Client: The target is a DUF3088 domain-containing protein from Caulobacter: MAKDTLYLLKPHFEKDGAQRFCPDCAMMEGYLATYPALRETLEIVYVDYLRPRAALVERLGEGHQNAPTLILAEASADAGPHGEIHSANGLSFLTDARPITRYLAAKHGLAAPL

The starting minibinder is: GYYYEEYYYYFLIYFYAFGREEGRDVRAVLDQAEAAMLQQLREEIEDPAEQEEALREFRRALRRYKRILLAQS

Structure prediction before any mutation:
Amino acid sequence: MAKDTLYLLKPHFEKDGAQRFCPDCAMMEGYLATYPALRETLEIVYVDYLRPRAALVERLGEGHQNAPTLILAEASADAGPHGEIHSANGLSFLTDARPITRYLAAKHGLAAPL
Amino acid sequence: GYYYEEYYYYFLIYFYAFGREEGRDVRAVLDQAEAAMLQQLREEIEDPAEQEEALREFRRALRRYKRILLAQS
Repeated sequence: MAKDTLYLLKPHFEKDGAQRFCPDCAMMEGYLATYPALRETLEIVYVDYLRPRAALVERLGEGHQNAPTLILAEASADAGPHGEIHSANGLSFLTDARPITRYLAAKHGLAAPL
Repeated sequence: GYYYEEYYYYFLIYFYAFGREEGRDVRAVLDQAEAAMLQQLREEIEDPAEQEEALREFRRALRRYKRILLAQS
């Protein structure tokens, strides 16, 4: 079965001698640490902080390079109950940690973030 | 607030798990993550009222969740 693909920045990294964070990506990693079996359902792709983020541009176009992004293996027939599922290049995707975790929780029968 | 309370919970779980996987002093890892996040919130949130709310929410989450996570070690 084809897997949904989750694109992330490393949750923390050094830039100019200082620790920096991708806060949404840290939330995603914490959620995955809480439900480790979820990682096995996903392809996880790490992208660089700096743009262009070729892996995302290649699939979604230059206008959709945010991380975290979840690209669905199967296109969605609708935009989801809150309009959170977007479309580009015939692909369905979600952005931001909270909509992504809510989607994954519903799909896999897991607890949603509070 | 700038982030939801559950966001900070998963943020702390990530660094707890990271510290354990790396064989590091977990308390030190969580302290460093706390300091770095406070610094980033102060740098990235321009509106003073929004910044203060975010800092208050983060500190509240720290009091509740950091102690719980460290008790598991």

Consultant: All structures and binding effects here are computed predictions, not experimental findings.

Client: What's the verdict on p.Tyr4Phe + p.Phe15Val, in a binder loop and helix 1 respectively?

Consultant: The starting binder, our reference, has no reliable placement on the target, so its contacts are unknown. The prediction is unfavourable, with weaker binding. Placement stays uncertain, and losing the hydroxyl at position 4 can't be separated from losing the ring at 15.

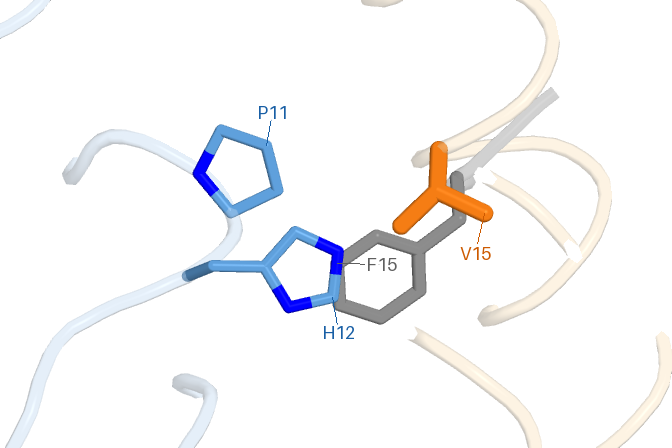
The p.Phe15Val edit near target Pro11 and His12, with the old binder overlaid on the new pose: old side chain gray, new orange, target residues blue. The close-ups each come from a single predicted structure, whose polar contacts are dashed; some don't hold up in repeat predictions, and the text doesn't count them.

Client: Is p.Glu6Met + p.Gln40Val, in helices 1 and 2, tighter, looser or the same?

Consultant: Neither original residue has known partners. Predicted binding is looser. Both polar side chains become hydrophobic, but there's no dependable pose to explain the decline.

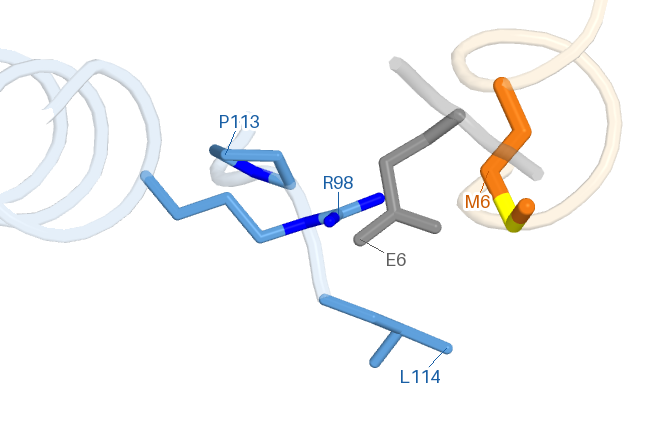
The p.Glu6Met edit beside target Arg98, Pro113 and Leu114.

Client: Say whether p.Met37Glu, in helix 2, raises binding.

Consultant: Met37's contacts are also unknown. The edit lowers predicted binding. Placement remains unclear, though a charge may suit this position less than a flexible hydrophobic chain.

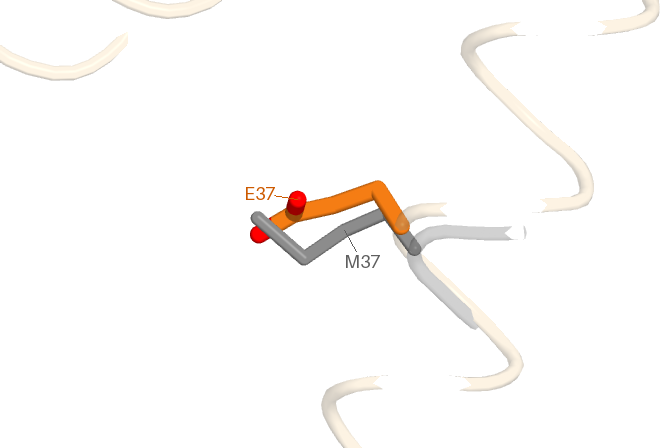
The p.Met37Glu edit, old binder overlaid on the new pose, with no target residue near enough to draw.

Client: Summarise the consequence of p.Phe15Met.

Consultant: Phe15 has no assignable partners, and modelled binding is reduced. The pose is still unsettled. Both designs that remove this ring fare worse, hinting that it's useful.

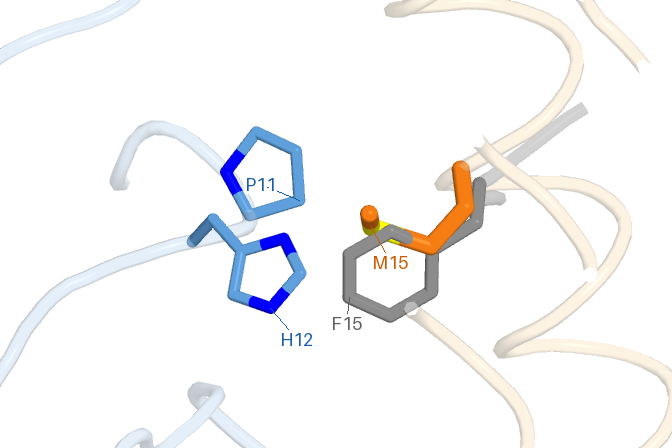
The p.Phe15Met edit near target Pro11 and His12, old binder overlaid on the new pose.

Client: What's the verdict on p.Gln40Asp?

Consultant: I can't say what Gln40 touches. The prediction is unfavourable, with weaker binding. Aspartate is shorter and charged, but without a trustworthy pose the cause stays open.

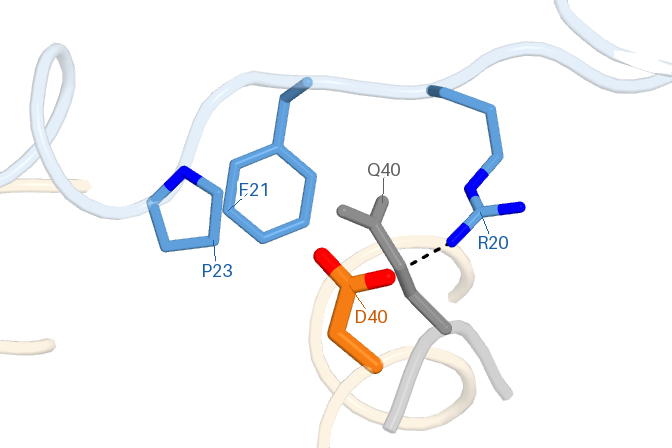
The p.Gln40Asp edit beside target Arg20, Phe21 and Pro23.

Client: Give a verdict on p.Ala17Gly, in helix 1: tighter, looser or the same?

Consultant: Ala17's contacts are undetermined. Predicted binding is tighter, and this becomes the reference. The binder now has a credible pose, although Gly17 makes no lasting target contact. Removing the methyl group may let the helix sit closer, outweighing glycine's usual cost to helix stability.

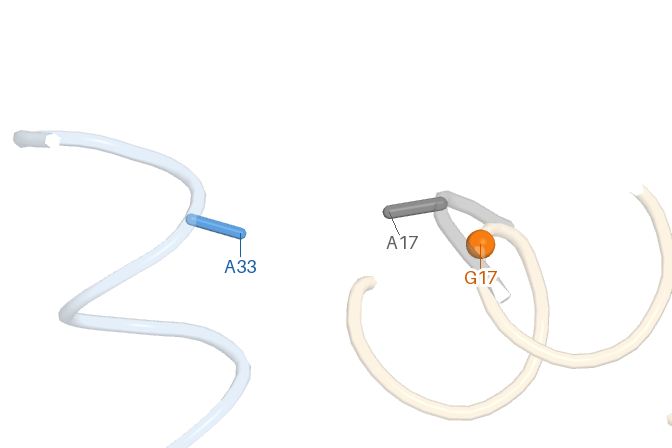
The p.Ala17Gly edit near target Ala33.

Client: Does p.Ile13Leu + p.Phe58Ala raise binding?

Consultant: Ile13, in helix 1, rests against target Gly30, while Phe58, in helix 3, has no consistent target partner. Predicted binding rises greatly, and both edits join the reference. Leu13 still meets Gly30, and Ala58 stays off the target. Binder Tyr4 gains a hydrogen bond to target Thr101, while binder Glu6 leaves target Pro113. Leucine favours helices and may fit better over the glycine, but neither edit can take the credit alone.

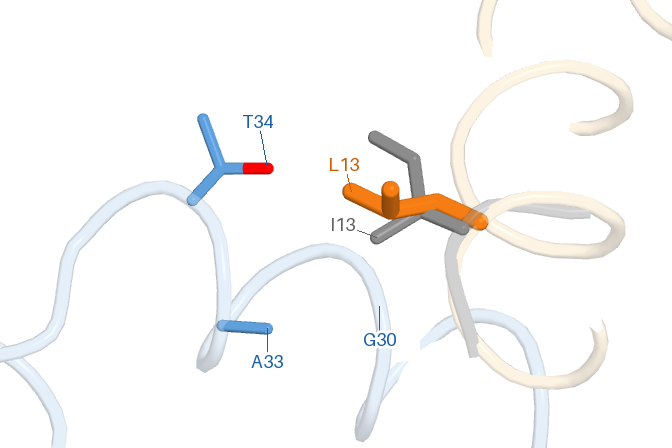
The p.Ile13Leu edit beside target Gly30, Ala33 and Thr34.

Client: Summarise the consequence of p.Ala36Leu, in helix 2.

Consultant: Ala36 sits against target Phe21. Modelled binding is sharply reduced, and the binder loses its defined placement. The space beside that ring probably fits a methyl group but not leucine.

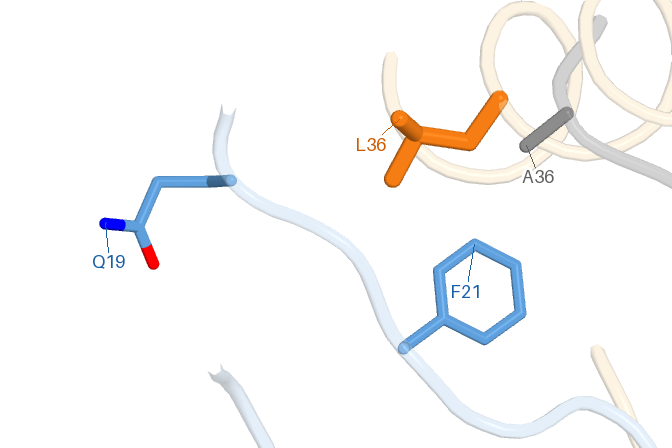
The p.Ala36Leu edit near target Gln19 and Phe21.

Client: What's the verdict on p.Tyr7Trp, in helix 1?

Consultant: Tyr7 hydrogen-bonds to the target backbone at Pro23 and Asp24 and to Asp24's side chain, and lies against Asp24 and Met27. The prediction is strongly unfavourable. Trp7 touches target Met27, Ala97, Arg98 and Pro113 but makes none of those bonds. Binder Tyr10 gains target Pro113, while binder Tyr4 loses target Met27 and Thr101. The new packing apparently can't replace tyrosine's polar anchoring.

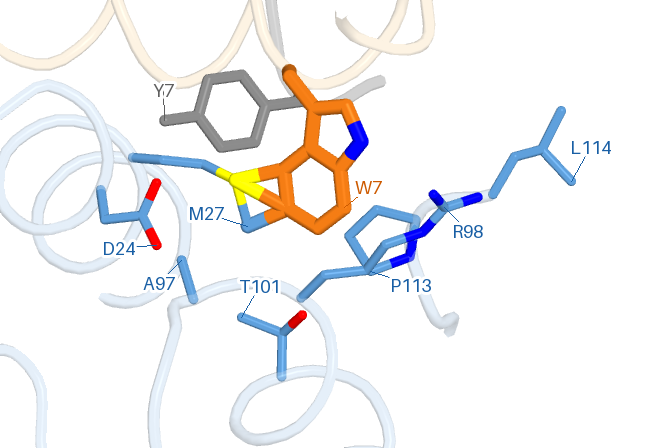
The p.Tyr7Trp edit among target Asp24, Met27, Ala97, Arg98 and Pro113.

Client: Is p.Gln40Tyr tighter, looser or the same?

Consultant: In the reference, Gln40 touches target Pro23. Predicted binding is tighter, and the edit is carried forward. Tyr40 reaches both Phe21 and Pro23 on the target. Its ring plausibly covers this hydrophobic patch well enough to offset two lost hydrogen bonds, from binder Tyr4 to target Thr101 and binder Tyr14 to target His12.

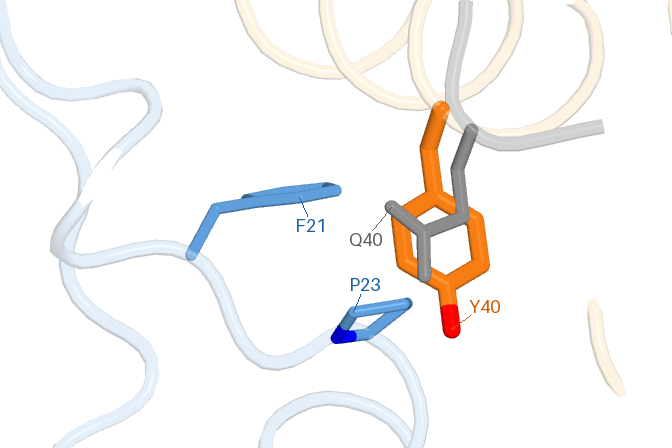
The p.Gln40Tyr edit beside target Phe21 and Pro23.

Client: Say whether p.Tyr14Ala, in helix 1, raises binding.

Consultant: Tyr14 lies across target Pro11, Ala26 and Glu29. Predicted binding falls steeply, and no reliable pose remains. Alanine is probably too small to bridge the target's loop and helix.

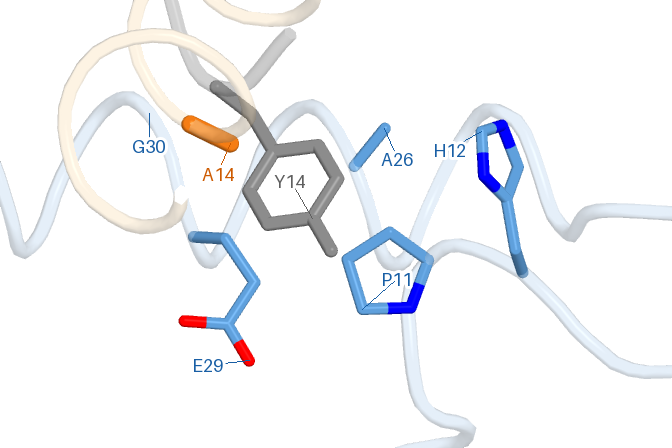
The p.Tyr14Ala edit near target Pro11, Ala26 and Glu29.

Client: Summarise the consequence of p.Tyr4Thr.

Consultant: From its loop, Tyr4 contacts target Met27, Arg98, Pro113 and Leu114. Modelled binding is essentially unaltered, so the reference stays. Thr4 keeps only Leu114, suggesting the ring's wider reach is dispensable.

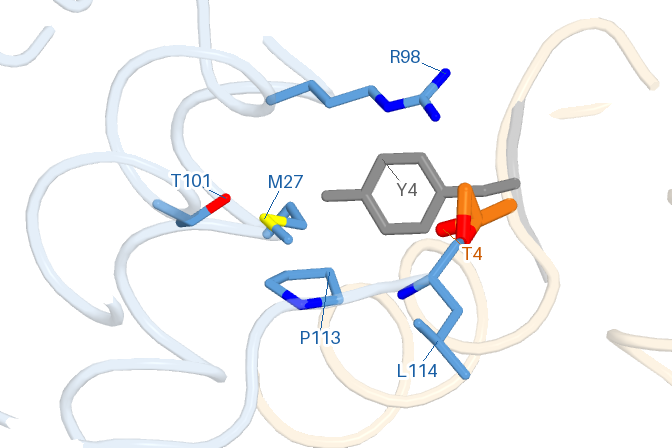
The p.Tyr4Thr edit among target Met27, Arg98, Pro113 and Leu114.

Client: And the verdict on p.Tyr4Leu?

Consultant: It replaces the same tyrosine, with the same partners. The prediction is unfavourable, with much weaker binding, and the placement becomes uncertain. Since threonine is tolerated, lost ring contacts don't explain this. The loop may need a polar group, or leucine's shape may fit poorly.

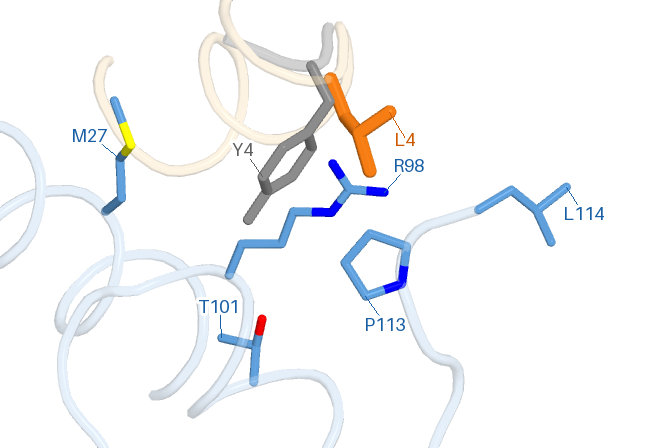
The p.Tyr4Leu edit among target Met27, Arg98, Pro113 and Leu114.

Client: For p.Phe18Glu, in helix 1: tighter, looser or the same?

Consultant: Phe18 leans on target His12. Predicted binding is looser. Glu18 hydrogen-bonds to that histidine, while binder Glu6 loses its bond to the backbone of target Leu114. Ring packing may be worth more here than a polar bond that competes with water.

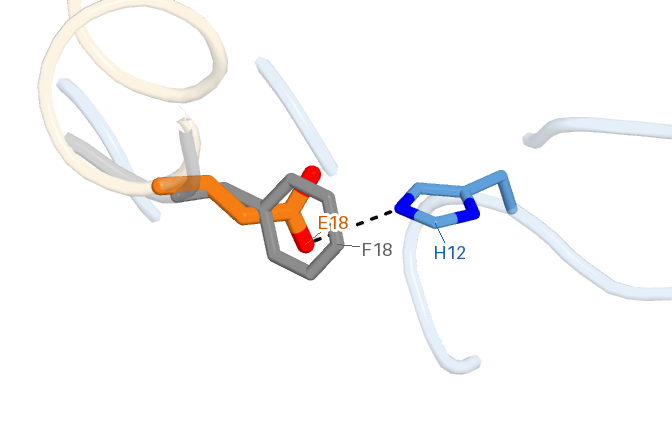
The p.Phe18Glu edit beside target His12.

Client: Does p.Tyr7Trp + p.Tyr40Leu raise binding?

Consultant: Tyr7 bonds to target Pro23 and Asp24 and touches Met27; Tyr40 covers target Phe21 and Pro23. Predicted binding drops greatly. The binder shifts, leaving Trp7 against target Met27 and Pro113, and Leu40 against Pro23 alone. Binder Tyr4 and Glu6 lose contacts too. The tryptophan is damaging by itself, so leucine's share is unclear.

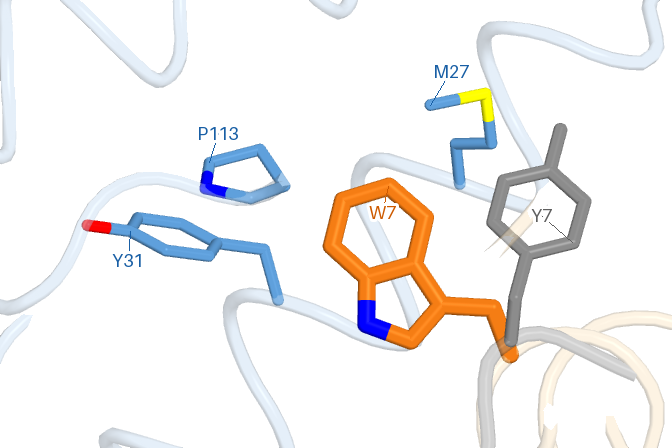
The p.Tyr7Trp edit near target Met27, Tyr31 and Pro113, old binder overlaid on the new pose.

Client: Summarise the consequence of p.Met37Lys + p.Tyr40Trp.

Consultant: Met37 and Tyr40 both touch target Pro23, and Tyr40 also meets target Phe21. Modelled binding is greatly reduced. Neither replacement holds a target contact, and binder Tyr4 and Tyr7 lose some of theirs. Lysine's charge, tryptophan's bulk or both may disrupt the hydrophobic patch.

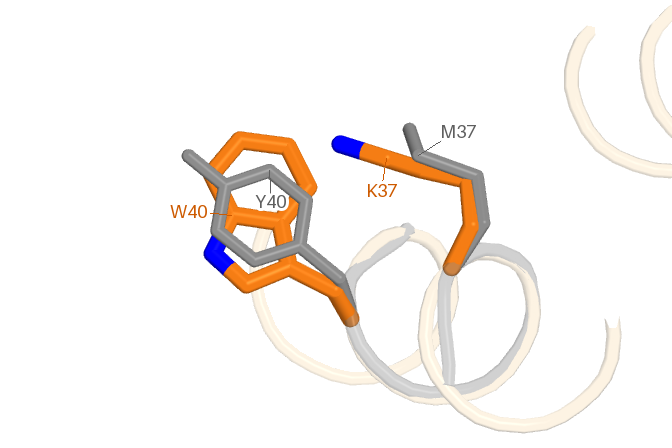
The p.Met37Lys + p.Tyr40Trp edits, old binder overlaid on the new pose, with no target residue near enough to draw.

Client: What's the verdict on p.Tyr10Phe + p.Phe11Tyr, in helix 1?

Consultant: Tyr10 lies along target Met27, Gly30, Tyr31 and Thr34; Phe11 meets target Phe21, Pro23 and Ala26. The prediction is strongly unfavourable. Phe10 loses Thr34 and Tyr11 loses Pro23. Binder Tyr7 also loses its backbone bond to target Pro23, and binder Tyr3 replaces Tyr4 against target Met27. Removing one hydroxyl and adding another may unsettle the helix's fit, though either edit could be responsible.

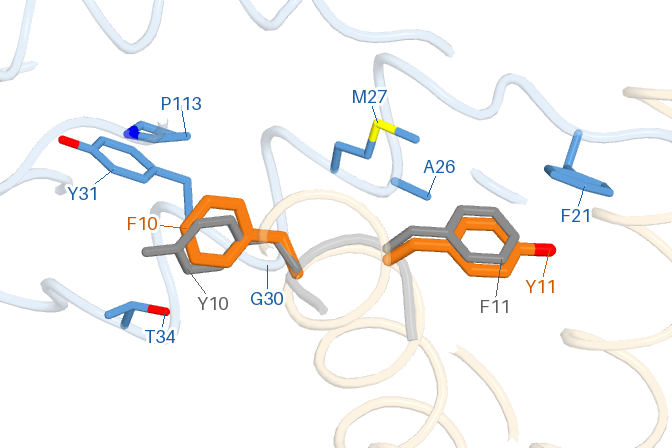
The p.Tyr10Phe + p.Phe11Tyr edits among target Phe21, Ala26, Met27, Gly30, Tyr31 and Thr34.

Client: Which design is best overall?

Consultant: The one carrying p.Ile13Leu + p.Ala17Gly + p.Gln40Tyr + p.Phe58Ala. It has a confidently modelled interface and far better predicted binding than the start. Its sequence is: GYYYEEYYYYFLLYFYGFGREEGRDVRAVLDQAEAAMLQYLREEIEDPAEQEEALREARRALRRYKRILLAQS

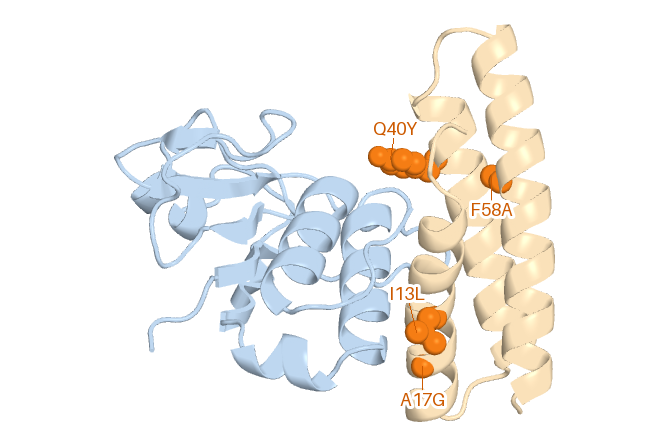
The final complex, target pale blue and binder pale orange, with side chains that differ from the start as orange spheres.

Client: What does this target want from a binder?

Consultant: The predictions favour an aromatic face on binder helix 1: Tyr7 hydrogen-bonding to target Pro23 and Asp24, with binder Tyr10, Phe11, Tyr14, Phe15 and Phe18 supplying the packing. They also favour glycine at 17, and Leu13 together with Ala58. On helix 2, they favour small Ala36, hydrophobic Met37 and aromatic Tyr40 around target Phe21 and Pro23. Binder position 4 accepts tyrosine or threonine.

They argue against leucine at binder positions 4 and 36, tryptophan at 7, removing the rings at 14, 15 or 18, and acidic side chains at 18, 37 or 40.